Nanobody mutations at the interface with a plant glutaredoxin domain

The starting design was a nanobody (VHH) modelled against a glutaredoxin domain-containing protein from flowering plants (Mesangiospermae).

Target sequence: MALVTRLGSEYPVVIFSKSSCSMSHSIKSLLSSFGANLRVYEIDEDSNGQQMETELKALGRKPSVPAVFIGQELIGGSNEIFSLHLKGKLVPLLLNANAIWL

Starting nanobody: QWQLVESGGGLVQAGGSLRLSCTASGFTSDDVALGWYRQTAGNEREWVALIYRSLYTLYADSVKGRFTISRDNAKNTVYLQMNSLKPEDTAVYYCTALKRDYRRLTVDKYWGQGTPVTVSS

Here is the predicted structure of the unmutated complex.
Amino acid sequence: MALVTRLGSEYPVVIFSKSSCSMSHSIKSLLSSFGANLRVYEIDEDSNGQQMETELKALGRKPSVPAVFIGQELIGGSNEIFSLHLKGKLVPLLLNANAIWL
Amino acid sequence: QWQLVESGGGLVQAGGSLRLSCTASGFTSDDVALGWYRQTAGNEREWVALIYRSLYTLYADSVKGRFTISRDNAKNTVYLQMNSLKPEDTAVYYCTALKRDYRRLTVDKYWGQGTPVTVSS
């Protein structure tokens, strides 16, 4: 089992990002605004970051980050999260994953 | 011992209004979000609205502009004002409490018994 798949399955919302990535910050802000508890891996600061980036690319991520897991499933990056939000499906998805904390 | 006690359901004509209420007890030491789900026959429960202790609100797209959620923190009571009701709003409405589980880092959901709402055309 890939490291990112194991880590992505350990919490209701897991984000792989880079501290330098503006889209990762936008996704974190959006999800936090709903009271979602986020487990964030900054792959540019993680000792396993090269492995994580390689594995995310192998899962089809282009670019490798941001990569968001919700309810143990890889949802995708900013395009996928933003699309769910515009369709009114993001908050229900977070609620079904027991991710909303406030 | 927690409880969620709902009231306010009933029969109403399309275009009409109803106000649901729900009193939560046994959660007073914890910060809980309160909300409403609804369920039609043969379908899964559908989220309607959520309100935090801070009074921040979230609504499903299908009810925005028609429904208003509010809460009275002193009484631990949540309200759902449902205006401009449509036959599609016919459902059993469940009061819901969402409580943080700090040990598991998840949210536990607690459900009331449900109050039926029927909107006739």
């Amino acid at each position: 089992m890939a490291l990112v798949t194991r880590l992505g399955s350990e919490y209701p919302v897991v984000i792989f990002s880079k501290s330098s990535c503006s889209m990762s910050h936008s996704i974190k802000s959006l999800l936090s605004s709903f009271g979602a508890n986020l487990r964030v891996y900054e792959i540019d600061e993680d000792s396993n970051g090269q492995q994580m980036e390689t594995e995310l690319k192998a899962l089809g991520r282009k670019p490798s980050v941001p990569a968001v897991f919700i309810g143990q499933e890889l949802i995708g990056g900013s395009n996928e999260i933003f699309s769910l939000h515009l369709k009114g499906k993001l908050v229900p998805l977070l609620l079904n994953a027991n991710a909303i904390w406030l | 011992q927690w409880q969620l006690v709902e009231s306010g359901g009933g029969l109403v004509q399309a275009g009409g209004s109803l106000r649901l209420s729900c009193t939560a007890s046994g959660f007073t030491s914890d910060d809980v979000a309160l909300g409403w789900y609804r369920q039609t026959a043969g379908n899964e429960r559908e989220w309607v609205a959520l309100i935090y202790r801070s009074l921040y609100t979230l609504y499903a797209d299908s009810v925005k502009g028609r429904f208003t959620i509010s809460r009275d923190n002193a009484k631990n009571t949540v309200y759902l004002q449902m205006n401009s009701l449509k036959p599609e709003d016919t459902a059993v409405y469940y009061c819901t409490a969402l409580k943080r589980d700090y040990r598991r880092l998840t949210v536990d959901k607690y459900w009331g018994q449900g109050t039926p709402v029927t909107v006739s055309s």

With each chain numbered sequentially, the nanobody's framework Trp47 lay against helical target residues Val91, Pro92 and Leu95, and Tyr52 of CDR2 met target Leu102. In CDR3, Arg100, Leu105, Thr106 and Val107 covered target loop residues Tyr11, Pro12, Asn98 and Trp101. Binder Val107 also formed a backbone-to-backbone hydrogen bond with target Asn98, while binder Lys109 hydrogen-bonded to that asparagine and to the backbone of target Leu95. All structures and effects on binding described here were computed, not measured in an experiment.

1. L58Y replaced a framework leucine that only grazed target Phe34 and Val91. Applied to the parent sequence (the best so far, here the starting design), the mutation was predicted to disfavor binding. The variant could not be placed reliably on the target, so its contacts were unknown. The larger, more polar tyrosine may have fitted poorly beside this hydrophobic patch.

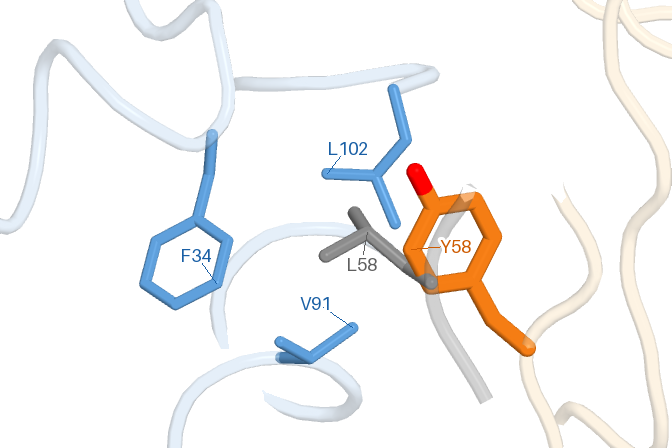
L58Y is shown with the old side chain in gray, the new one in orange, and target Phe34, Val91 and Leu102 in blue. Here and below, any dashes link polar atoms that lie close in one sampled model; some don't hold up in repeat predictions, and the text doesn't count them.

2. T106D put a negative charge in CDR3, where threonine had rested on target Pro12. This variant was predicted to bind the target worse, and threonine stayed. No dependable binding geometry emerged. One possible reason was that a carboxylate is costly to withdraw from water, and a proline ring offers it no polar partner.

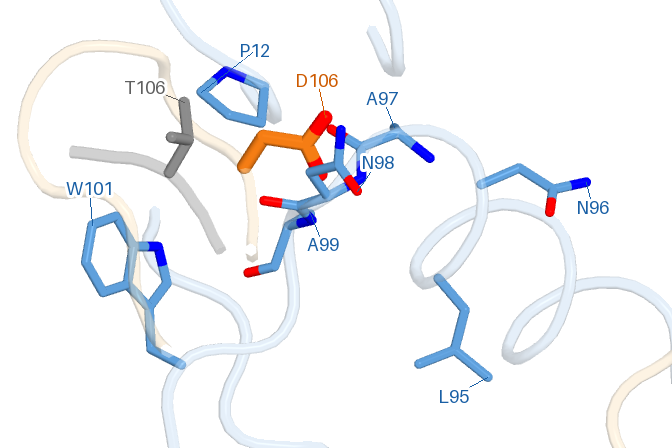
T106D is overlaid on the parent's pose near target Pro12, Asn98 and Trp101.

3. L105H exchanged a CDR3 leucine, which touched target Tyr11 and Trp101, for histidine. The computed outcome for engagement of the target was an improvement, and this design became the parent sequence. His105 still lay against Tyr11, but neither it nor binder Val107 retained contact with Trp101. The contacts did not explain the gain, although a small polar ring may have suited the surface beside Tyr11.

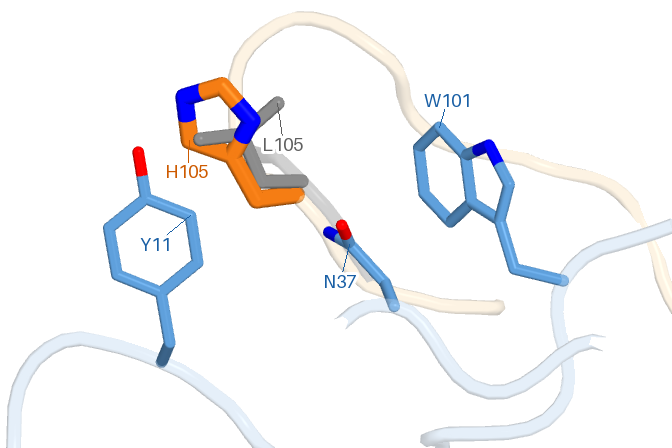
L105H is shown with target Tyr11, Asn37 and Trp101.

4. R100I altered the CDR3 arginine that, in the new parent, lay against target Trp101 and hydrogen-bonded to the backbone of target Leu102. Applied to that parent, it was predicted to disfavor binding strongly and was dropped. The modelled complex was too uncertain to interpret. Isoleucine has neither arginine's reach nor its side-chain hydrogen-bond donors, and these probably mattered at the target's C-terminus.

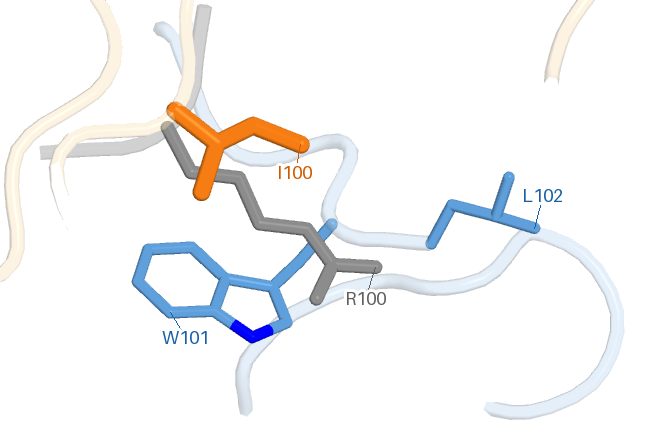
R100I is overlaid on the parent's pose beside target Trp101 and Leu102.

5. T106R lengthened the CDR3 residue that now hydrogen-bonded to the backbone of target Asn98. The variant was predicted to bind better and became the parent sequence. Arg106 gave up that bond and packed against target Pro12 and Asn98, while binder Val107 regained contact with target Trp101. A long side chain ending in a flat group may have covered these loops more fully than threonine could.

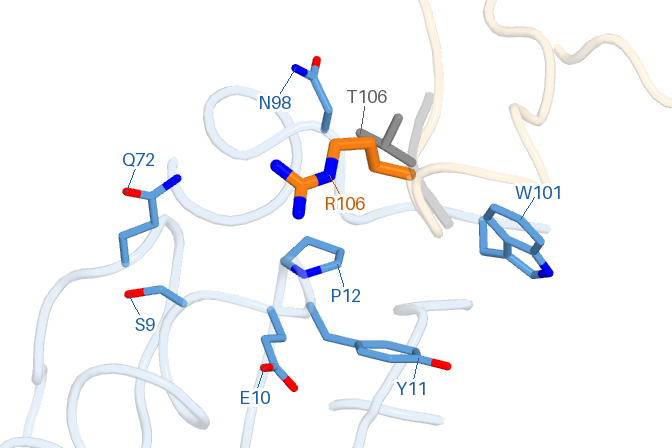
T106R is shown among target Ser9, Glu10, Tyr11, Pro12 and Asn98.

6. H105W enlarged the CDR3 histidine, which touched target Tyr11 and hydrogen-bonded through its backbone to target Asn37. The predicted outcome for engagement was a large loss, so histidine remained. Trp105 lay against both Tyr11 and Asn37, but the hydrogen bond disappeared, and binder Arg106 and Val107 no longer packed against target Asn98. The bulky indole probably displaced the neighboring stretch of CDR3.

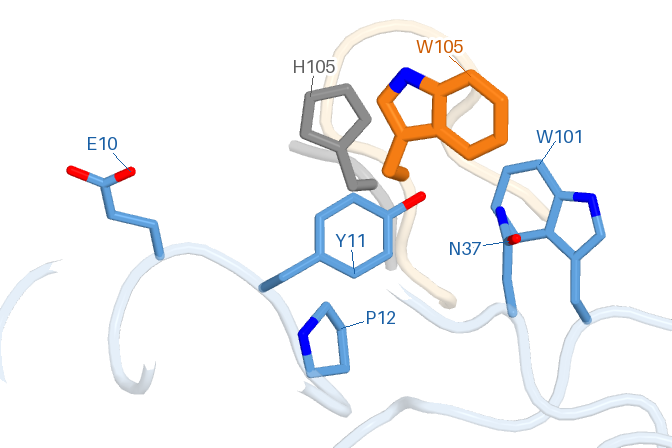
H105W is shown near target Tyr11, Pro12 and Asn37.

7. Y52L replaced the CDR2 tyrosine that hydrogen-bonded to the backbone of target Phe34 and rested on target Ile100 and Leu102. In the parent sequence, this mutation was computed to disfavor binding sharply and was not kept. Leu52 made no consistent contact with the target. Hydrophobic character alone was apparently insufficient where tyrosine had supplied both a broad ring and a far-reaching hydroxyl.

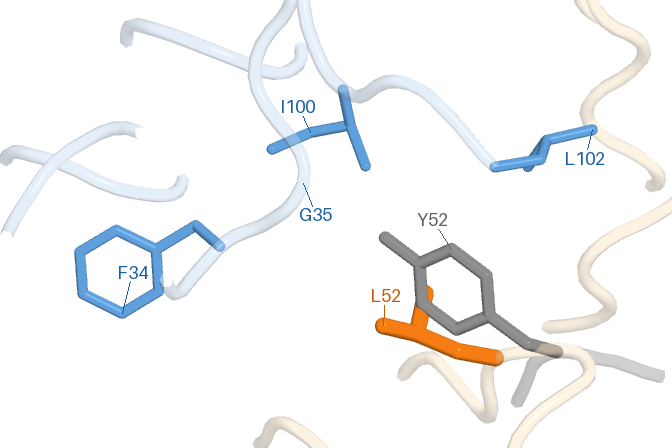
Y52L is shown with target Phe34, Gly35, Ile100 and Leu102.

8. H105S shortened the CDR3 histidine that lay against target Tyr11 and bonded through its backbone to target Asn37. The variant was expected to bind far worse, leaving the parent unchanged. Ser105 still touched Tyr11, but the Asn37 bond was lost, along with binder Arg106's packing against target Asn98 and a hydrogen bond from binder Arg100 to the backbone of target Trp101. Since leucine and tryptophan had also ranked below histidine, a polar ring of moderate size seemed to position the loop best.

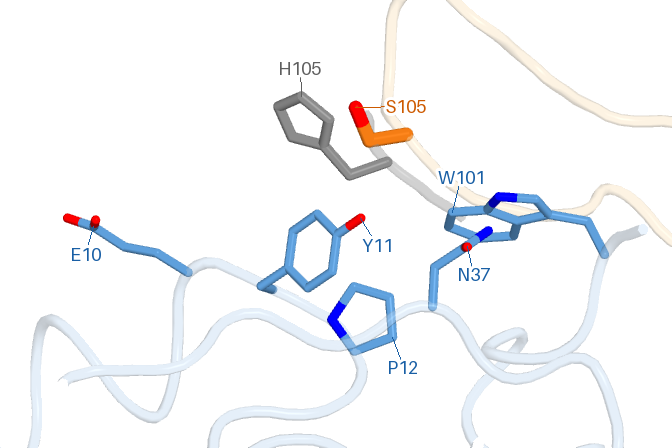
H105S is shown beside target Tyr11, Asn37 and Trp101.

9. R106F substituted an aromatic ring for the CDR3 arginine that contacted target Pro12 and Asn98. The modelled outcome for engagement was essentially no change, and arginine was retained. Phe106 preserved those contacts and also reached target Glu10 and Tyr11. In this parent, a large, flat group appeared to matter more than positive charge, and touching additional residues brought no evident advantage.

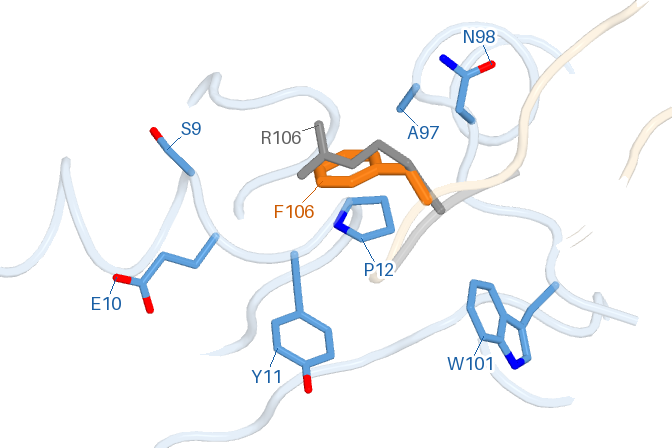
R106F is shown with target Glu10, Tyr11, Pro12 and Asn98.

10. D101N neutralized a CDR3 aspartate that made only marginal contact with target Trp101. Applied to the parent sequence, it was predicted to favor binding strongly and was carried forward. Binder Asn101 remained just as peripheral, but binder Arg106 left target Asn98, settled against target Tyr11 and hydrogen-bonded to the backbones of target Ser9 and Glu10. The benefit was probably indirect: removing a negative charge may have changed how this arginine-rich loop arranged itself.

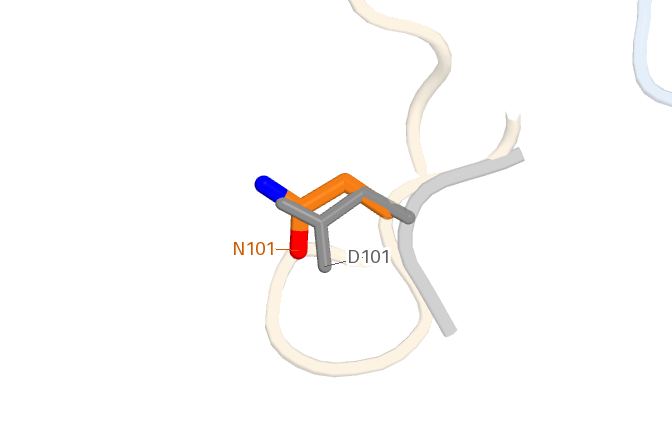
D101N is shown with no target residue near enough to be drawn.

11. R106N placed a short amide where the CDR3 arginine now bonded to the backbones of target Ser9 and Glu10 and lay across target Tyr11 and Pro12. This design was predicted to bind much worse and was set aside. Asn106 touched only target Pro12 and Asn98, presumably lacking the reach to replace arginine. A new hydrogen bond from binder Tyr56 to the backbone of target Ser33 did not compensate.

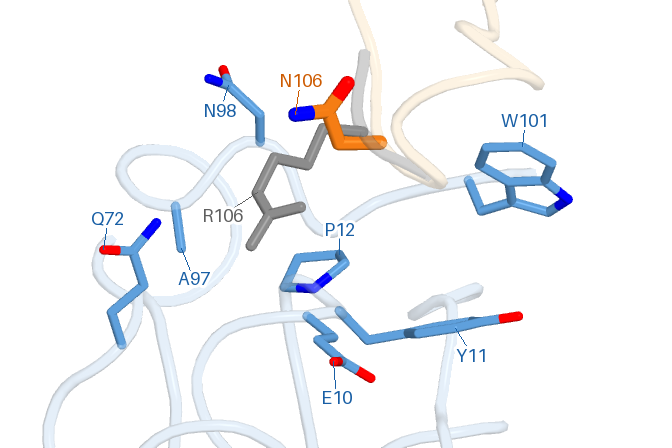
R106N is shown near target Glu10, Tyr11, Pro12 and Asn98.

12. Y102I exchanged a CDR3 tyrosine that leaned on target Trp101 for a branched aliphatic residue. The computed outcome for engagement was a loss, and tyrosine stayed. Ile102 still contacted Trp101, but binder Arg100 lost its hydrogen bond to that residue's backbone. The aromatic ring may have been a better partner for the indole while also helping to hold the arginine in place.

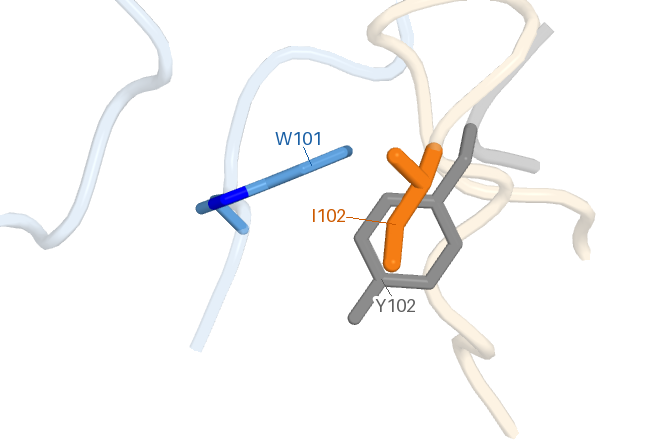
Y102I is shown beside target Trp101.

13. R106K preserved the charge of the CDR3 arginine that spanned target Ser9 through Pro12. Introduced into the parent sequence, it was predicted to disfavor binding greatly, so arginine remained. Like asparagine, Lys106 packed against target Pro12 and Asn98 without the backbone hydrogen bonds or the Tyr11 contact. Together with the tolerance for phenylalanine in an earlier parent, this suggested that the flat shape of the guanidinium, now aided by its hydrogen bonds, counted for more than charge.

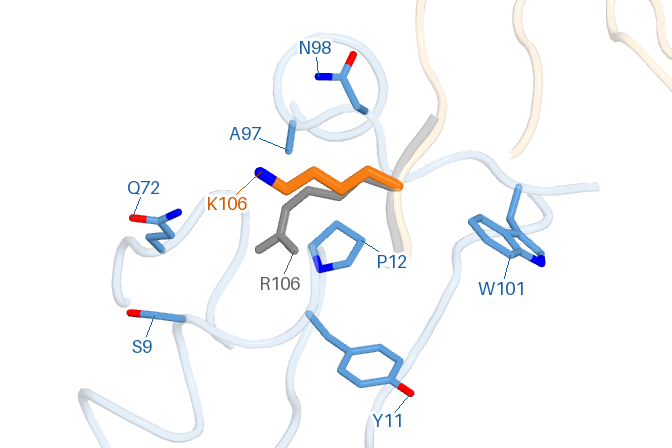
R106K is shown with target Ser9, Tyr11, Pro12 and Asn98.

14. V107P changed the CDR3 valine that paired backbone to backbone with target Asn98 and nestled against both that residue and target Trp101. The variant was expected to bind far worse and was discarded. Its position on the target was uncertain. Proline lacks an amide hydrogen and restricts backbone angles, and either property could have disrupted the pairing.

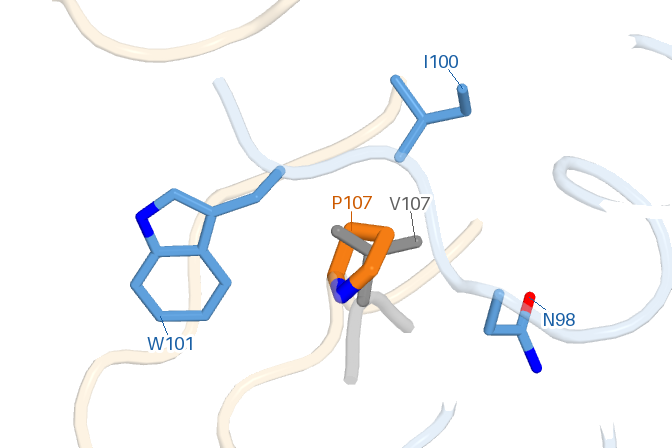
V107P is shown near target Asn98, Ile100 and Trp101.

15. R100L removed the CDR3 arginine that lay against target Trp101 and hydrogen-bonded to its backbone. The predicted outcome for engagement was a large loss, and the parent stood. As with isoleucine, no trustworthy arrangement of the complex was obtained. Both results suggested that a purely aliphatic side chain could not replace one able to cover the indole and donate a hydrogen bond at the same time.

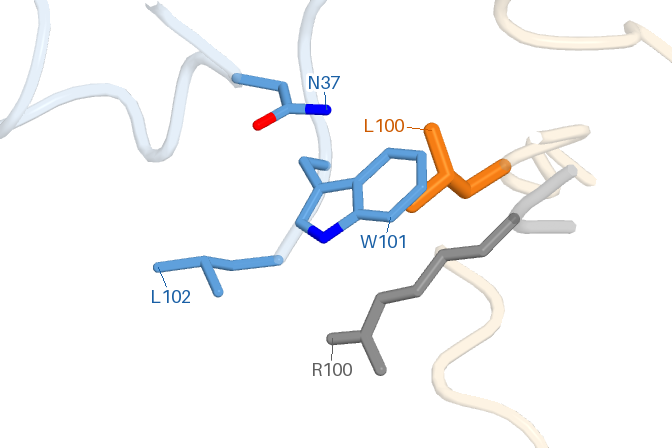
R100L is overlaid on the parent's pose with target Asn37, Trp101 and Leu102.

16. L98P introduced proline at the base of CDR3, where leucine only brushed target Leu95 and Ile100. Applied to the parent sequence, it was computed to disfavor binding strongly and was not retained. The variant's contacts could not be assigned with confidence. Because leucine had made so little direct contact, the likelier cause was distortion of the backbone leading into the binding loop.

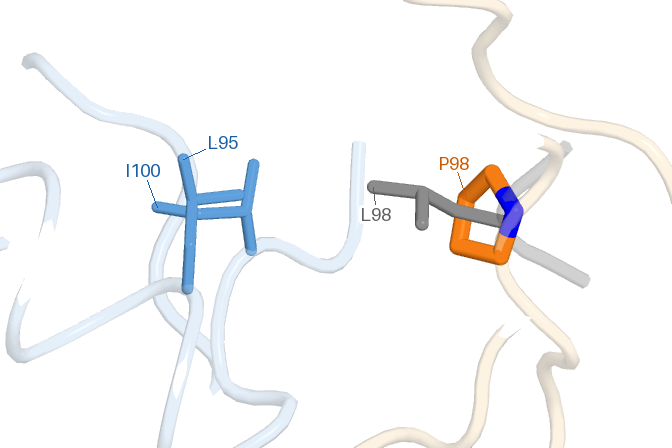
L98P is overlaid on the parent's pose near target Leu95 and Ile100.

The best design overall was design 10, which combined L105H, T106R and D101N. It was predicted to bind far better than the starting nanobody, and its interface was modelled with confidence.

Final nanobody: QWQLVESGGGLVQAGGSLRLSCTASGFTSDDVALGWYRQTAGNEREWVALIYRSLYTLYADSVKGRFTISRDNAKNTVYLQMNSLKPEDTAVYYCTALKRNYRRHRVDKYWGQGTPVTVSS

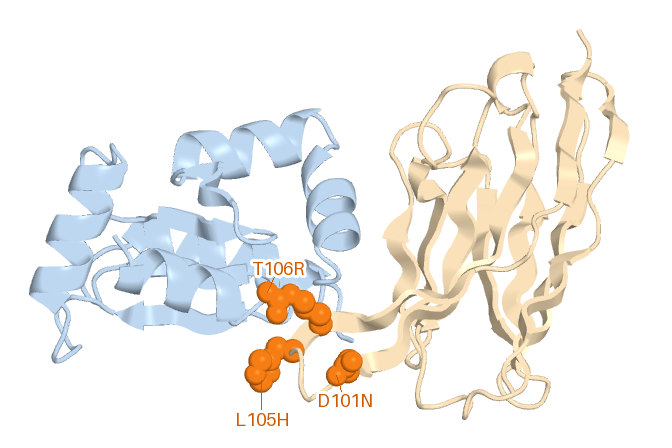
The whole final complex is shown with the target in pale blue, the binder in pale orange, and the side chains changed by D101N, L105H and T106R as orange spheres.

For this target, the predictions favored a binder that combined packing against exposed rings with hydrogen bonds to the backbone. In CDR3, they preferred arginine at 100 and tyrosine at 102 against target Trp101, and histidine at 105 beside target Tyr11 and Asn37. Binder position 106 did best with a large, flat group over target Pro12, where arginine could also bond to the backbones of target Ser9 and Glu10. At binder position 101, neutral asparagine was much preferred to aspartate despite making little contact. Binder Val107 and Lys109 held target Asn98, although the lysine was never varied.

Outside CDR3, the models favored tyrosine at 52, bridging target Phe34, Ile100 and Leu102, and leucine at 58 against target Phe34. Binder Trp47, also never varied, covered target Val91, Pro92 and Leu95. The predictions argued against aspartate at binder positions 101 and 106, aliphatic replacements at 52, 100 and 102, tyrosine at 58, much larger or smaller residues at 105, lysine or asparagine at 106, and proline at 98 or 107.